# Redesigning a minibinder for a DUF2093 protein

A phenylalanine sits in a loop just past a helix of our target, a DUF2093 domain-containing protein from Alphaproteobacteria. The starting design, an 84-residue minibinder, gathers hydrophobic side chains around this ring, covers the neighboring helix and pairs a short strand with one of the target's.

Target sequence: MLNKFGPSGHGEAQVQYLDGDFRVISPGTFVRCAITDTRIPLDELKYWSVDLQEAYATPAAVLQRHFPGALKPQP

Starting binder: SSMREKIREAFELLDKIFGVPASEDYDSLTIPGDAEEEFLRQALNVIIDNSPLSEEEKRRYKAKVEGSRESLEEALEELKRALQ

Predicted starting complex, target first:
């Protein structure tokens, strides 16, 4: 029986985000940025929203989520 | 005067610029303590880029944002006054 996500070394982890910590629910090596869809290795994961239960690769992604249009100045 | 408080102040400026109440969501964001200064620099870059400032003013503020932590904090305080 083949899982879509390998439990060790390959797949996308499923993570519960907490205040200042996160809990791995389904094993994997990365999560995806909610804004850019890029892979974030779990050992490089720094930015997330507890309320939205999503992770961000960069400060720019955090800002884009909370201030839509932040990365494209408007007249 | 903690860096976390400075980031909250930057979110309040962004709320005004973008017309949203996103600073209410700040407490649900996790930013590690060793990444807070970098985050503040990026937040101020967004503020500068989206503010009614001349190109010369934008360059001046961005130079402060790229400087020391003290210079970064000065830029925040100056932008708060300029965008009142």
């Amino acid at each position: 029986m083949l899982n879509k996500f390998g439990p060790s070394g390959h797949g996308e982890a499923q993570v519960q985000y907490l205040d200042g910590d996160f809990r791995v629910i389904s094993p994997g090596t990365f999560v995806r940025c909610a804004i850019t869809d890029t892979r974030i290795p779990l050992d490089e994961l720094k930015y997330w929203s507890v309320d939205l239960q999503e992770a961000y690769a960069t400060p720019a992604a955090v800002l884009q989520r909370h201030f839509p249009g932040a990365l494209k100045p408007q007249p | 005067s903690s860096m976390r408080e400075k980031i909250r102040e930057a979110f309040e400026l962004l709320d005004k610029i973008f017309g949203v109440p996103a600073s209410e969501d700040y407490d649900s964001l996790t930013i590690p303590g060793d990444a807070e200064e970098e985050f503040l620099r990026q937040a101020l870059n967004v503020i500068i880029d989206n503010s009614p400032l001349s190109e010369e003013e934008k360059r001046r503020y961005k130079a402060k944002v790229e400087g020391s932590r003290e210079s970064l904090e000065e830029a925040l305080e100056e932008l708060k006054r300029a965008l009142q």

Every structure and outcome here is computed by a prediction model, and none is measured in an assay. Each mutant is compared with the template, meaning the best design so far. Mutations are always in the binder.

## L29F

L29, on the binder's strand, rests against target V62. With L29F, the binder is predicted to hold the target less tightly. The ring keeps V62 and reaches target S49 and H66, but binder A22 loses H66 and binder S28 loses target D51. The extra bulk may displace its neighbors, and leucine stays.

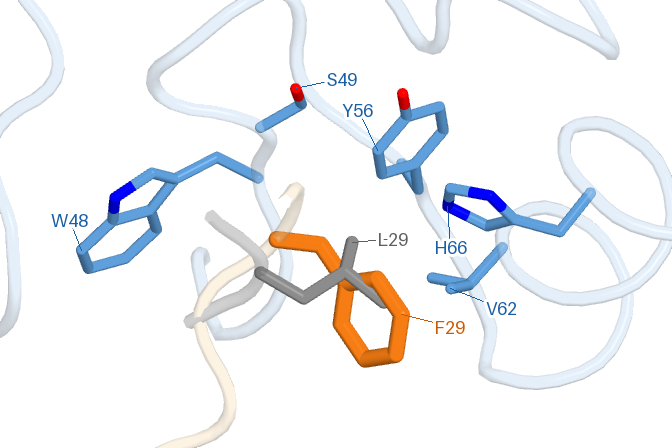
L29F, with the old side chain in gray, the new one in orange, and target residues including S49, V62 and H66 in blue. These views use one predicted model apiece and draw its polar contacts as dashes; the discussion ignores those that don't recur across predictions.

## F11W and E24K

F11, in the binder's first helix, touches target L63 and F67, the loop phenylalanine. E24 lies in a loop with no steady partner. The modelled interface after both mutations is plausibly more stable, so this becomes the template.

W11 trades L63 for target V62 and H66 while keeping F67. Since K24 also makes no lasting contact, the broader ring is the likelier cause, though the two are not tested apart.

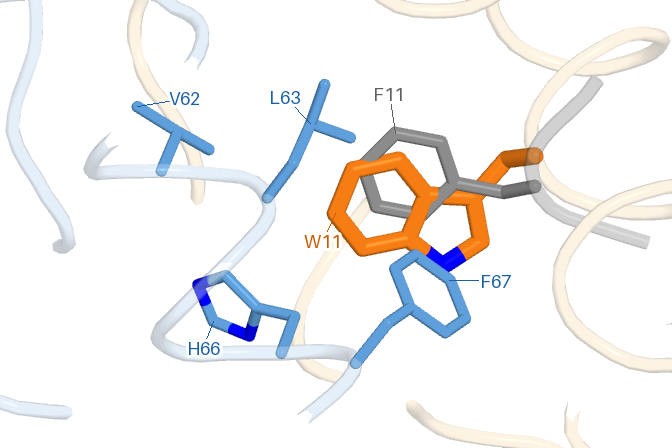
F11W beside target V62, L63, H66 and F67.

## E38W and N50M

In the binder's second helix, E38 leans on target P59 and N50 grazes target A70. Together, E38W and N50M reduce predicted binding, and neither is kept. W38 still meets P59 and M50 only brushes target G69, while binder Q42 loses target A60 and L63. The helix may sit less snugly.

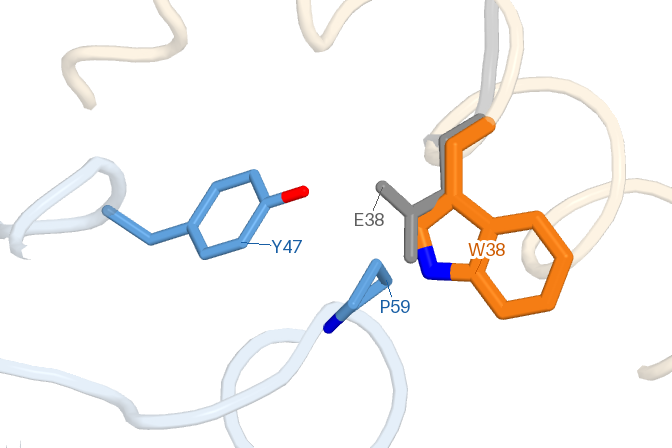
E38W with target Y47 and P59.

## D15L

D15, in the first helix, just reaches target F67. Predicted binding under D15L is improved, and the mutation joins the template. Leucine now lies against the ring, which probably suits a nonpolar neighbor better than a carboxylate that prefers water.

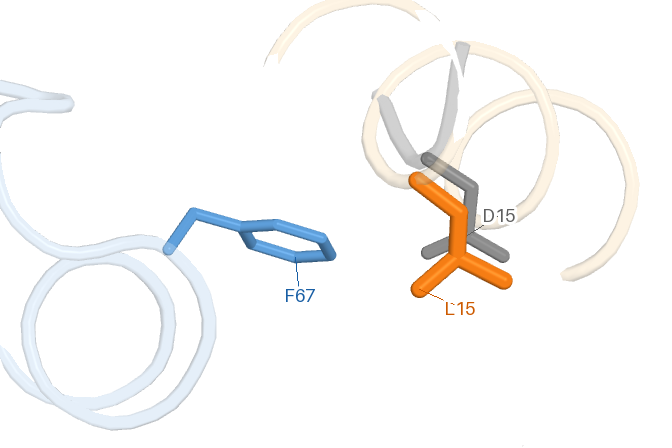
D15L next to target F67.

## F39D

F39, in the second helix, covers target P59, V62 and L63. With F39D, binding is expected to fall far below the template's, so phenylalanine stays. The mutant cannot be placed reliably on the target, leaving no new contacts to read. Most likely, a short, charged side chain both uncovers this hydrophobic patch and resists burial against it.

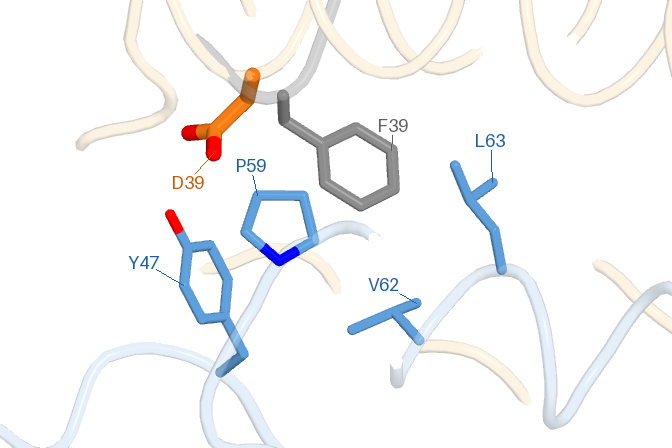
F39D laid onto the template's pose, with target Y47, P59, V62 and L63.

## N50W

Binder N50, which skims target A70, now changes alone. N50W is expected to leave affinity about intact, and the template is unchanged. The tryptophan settles against A70 and hydrogen-bonds to its backbone, but these added contacts bring no evident gain.

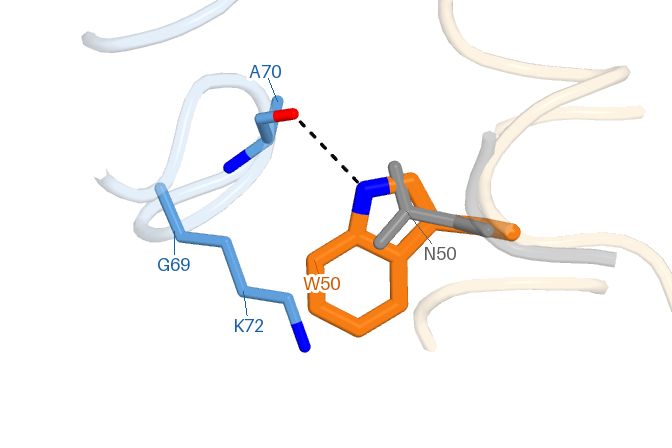
N50W near target G69, A70 and K72.

## I31L and E55G

I31, on the binder's strand, touches target Y47, while E55 in the third helix has no steady target contact. With I31L and E55G, the binder appears to bind less tightly in the model, and both are dropped.

L31 still touches Y47, so the contacts do not explain the loss. Isoleucine's branching favors strands and glycine tends to destabilize helices, so either mutation could be responsible.

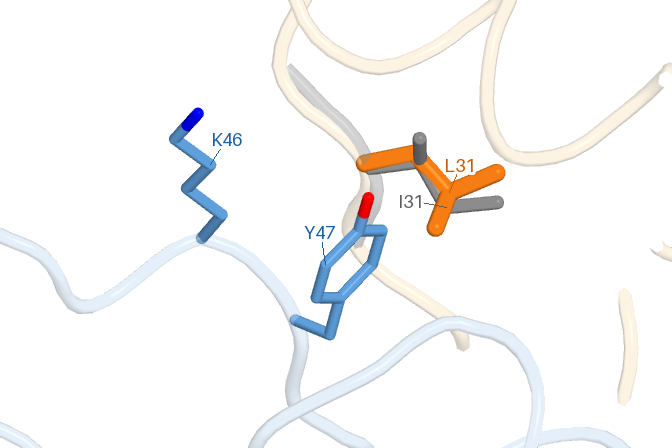
I31L beside target K46 and Y47.

## L15Y and T30Q

Binder L15 lies on target F67. T30, on the binder's strand, pairs backbones with target W48 and makes further hydrogen bonds to W48 and the backbone of target G20. After L15Y and T30Q, the predicted interface is plausibly less stable, so the template stands.

Y15 keeps F67. Q30 retains the pairing and the G20 bond and reaches target D19, but loses the extra bond to W48. Contacts also shift along the binder's intervening loop, where V20 leaves F67. Either larger side chain might be disturbing that loop.

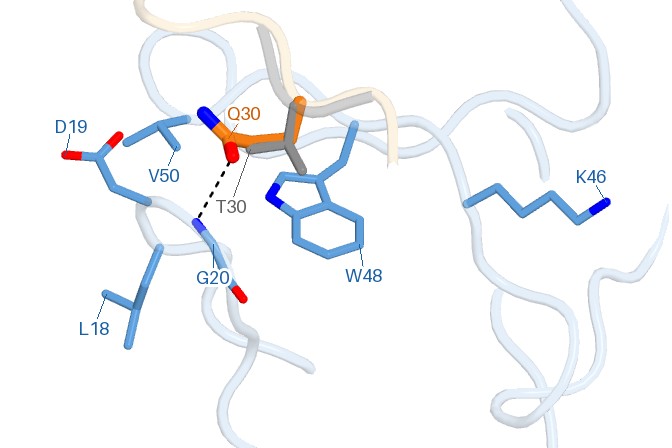
T30Q among target residues including D19, G20 and W48.

## T30V and Q42A

T30, with its bonds to target G20 and W48, changes again, alongside Q42, which touches target P59 and L63 from the second helix. In this binder, T30V and Q42A boost predicted binding, and both are carried forward.

V30 keeps the backbone pairing and packing with W48 but gives up the other hydrogen bonds. A42 touches only P59. These thinner contacts do not explain the gain, though valine suits strands and alanine suits helices.

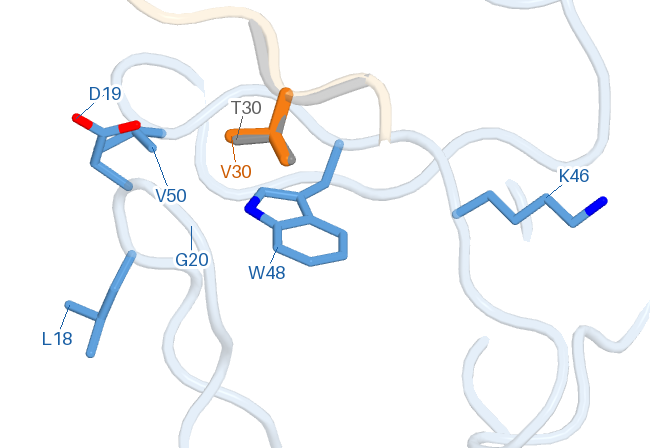
T30V with target G20, W48 and their neighbors.

## E38Q

Binder E38 rests on target P59, and E38Q removes its charge with little change in size. Predicted binding is roughly preserved, and the template keeps glutamate. Q38 only grazes target Y47 and P59, suggesting that the charge matters little here.

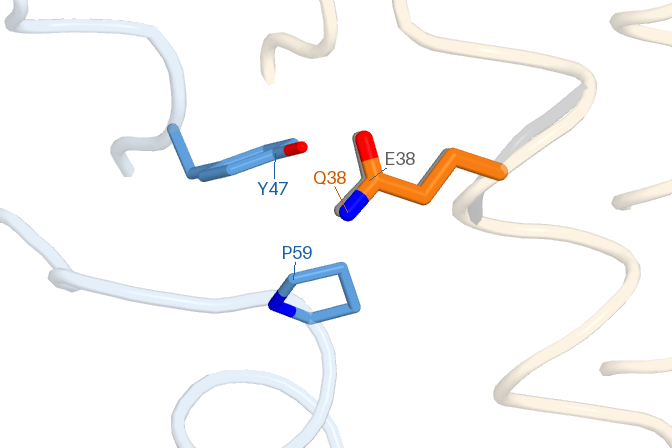
E38Q near target Y47 and P59.

## W11Y and A35V

Binder W11 spans target V62, H66 and F67, while A35, in the loop after the strand, touches target Y47. With W11Y and A35V, binding is expected to drop sharply relative to the template. Neither is adopted.

Y11 keeps H66 and F67 and hydrogen-bonds to H66, but loses V62. V35 adds target K46, which also forms a salt bridge with binder D34, while binder D25 comes close to the like-charged target D51. Lost hydrophobic cover, charge repulsion or a branched residue in the loop could each contribute.

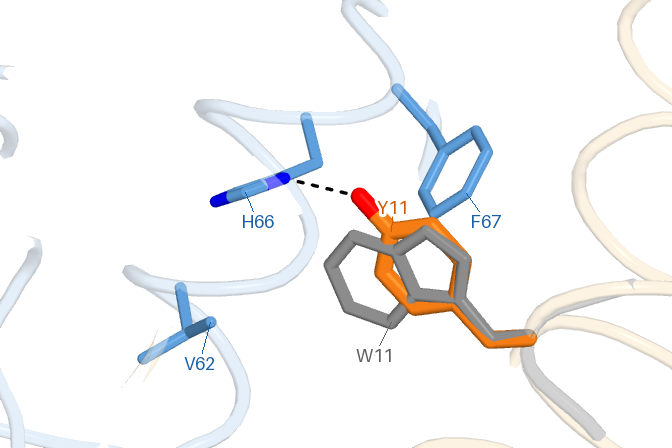
W11Y against target V62, H66 and F67.

## P32K and A42F

P32, just past the binder's strand, touches target K46, and A42 touches target P59. P32K and A42F are expected to raise affinity, giving a new template.

Unlike proline, lysine has a backbone NH to donate, and K32 forms a backbone hydrogen bond with K46 while also touching target W48. F42 spreads across target P59, A60, L63 and L71, and binder D34 gains a salt bridge to K46. Longer backbone pairing and fuller hydrophobic cover may both help.

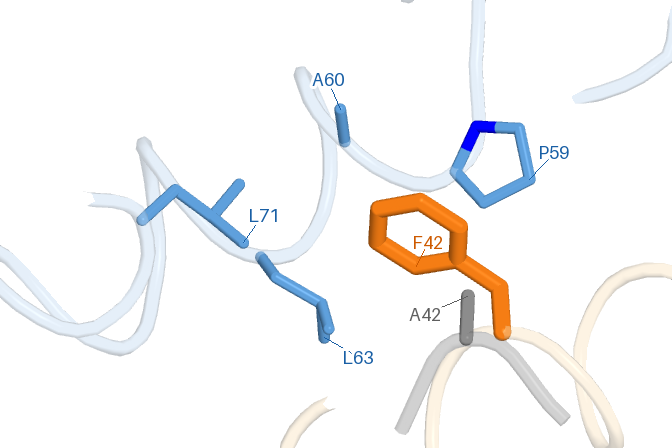
A42F with target P59, A60, L63 and L71.

## K32Q and A35M

In the same binder loop, K32 contacts target K46 and W48, and A35 contacts K46 and Y47. With K32Q and A35M, the binder is predicted to bind about as tightly, so the template stays. Both new residues keep the old contacts. Position 32 seems not to need a charge, and 35 apparently has room for a longer, flexible side chain.

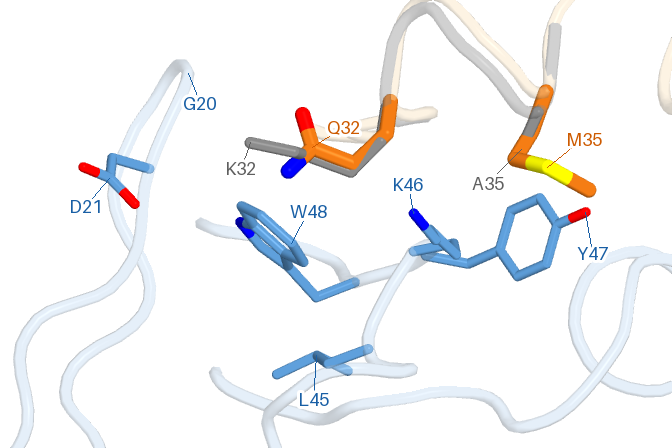
K32Q and A35M near target K46, Y47 and W48.

## G33P and I47A

Neither G33, in that loop, nor I47, in the binder's second helix, touches the target consistently. The computed interface after G33P and I47A is plausibly as stable as before, and they are not retained. The new residues also lack steady partners, and binder V30 picks up target D19 without apparent benefit.

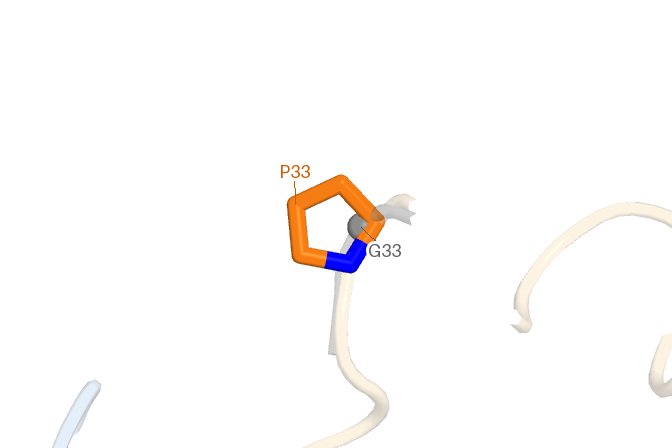
G33P, with no target residue close enough to draw.

## K32A and D34E

Binder K32 bonds to the backbone of target K46 and touches W48, while D34 pairs with K46's charge. K32A and D34E do not appreciably alter predicted binding, leaving the template as it is. A32 loses W48 but keeps the backbone bond, and E34 keeps the salt bridge. At position 32, the backbone probably matters more than the side chain.

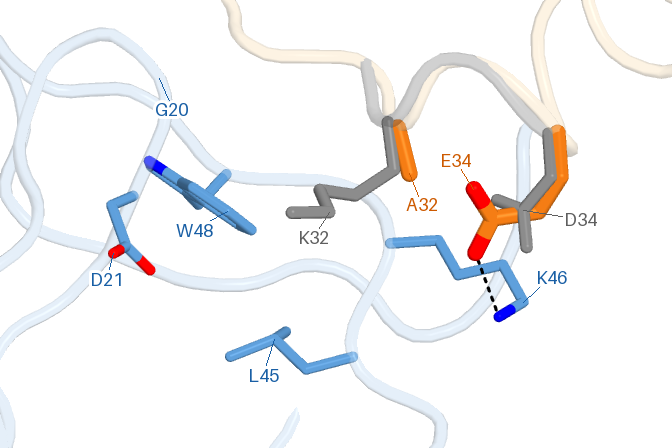
K32A and D34E beside target L45, K46 and W48.

## L14E and F18I

In the first helix, L14 touches target L63 and F67, and F18 touches target F67 and A70. Predicted binding under L14E and F18I is impaired, and both are discarded. E14 loses L63, while I18 and binder V20 both lose F67. The added charge, the missing ring or both probably loosen the hydrophobic cluster.

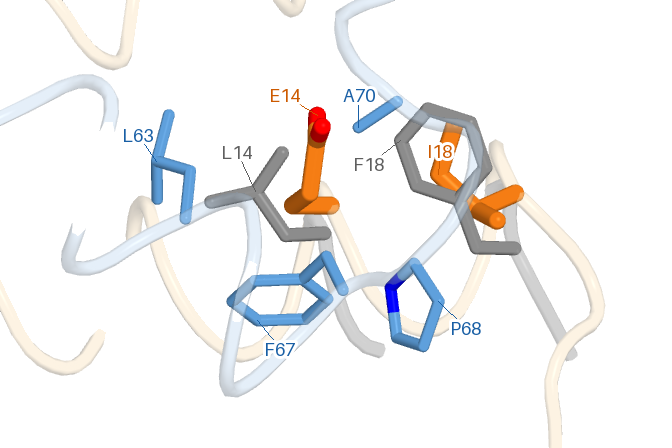
L14E and F18I with target L63, F67, P68 and A70.

## The final design

The best design is the template left by P32K and A42F. It carries F11W, D15L, E24K, T30V, P32K and Q42F relative to the start, and is predicted to bind far better, with a confidently modelled interface.

Final binder: SSMREKIREAWELLLKIFGVPASKDYDSLVIKGDAEEEFLRFALNVIIDNSPLSEEEKRRYKAKVEGSRESLEEALEELKRALQ

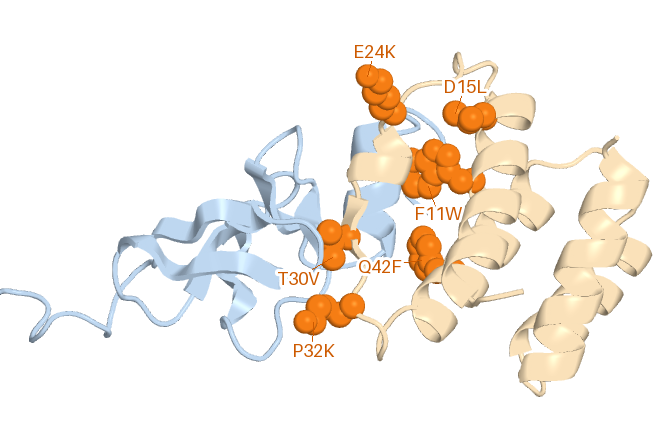
The final complex, with the target in pale blue, the binder in pale orange and side chains that differ from the start as orange spheres.

## What this target wants

The predictions favor a nonpolar enclosure for target F67, built from binder W11, L14, L15, F18 and V20. They also favor aromatic cover over the target helix from P59 to L63, supplied by binder F39 and F42.

Along target K46 to V50, they favor backbone hydrogen bonds from binder positions 28, 30 and 32, with modest aliphatic side chains at L29, V30 and I31. Lysine, glutamine and alanine all appear acceptable at 32, and either acidic residue at 34 can pair with target K46.

The clearest thing to avoid is aspartate at binder position 39, and phenylalanine at 29 is also disfavored. Paired mutations suggest caution about charge at 14 and smaller side chains at 11 or 18. Extra contacts alone, like those of tryptophan at 50, do not guarantee better predicted binding.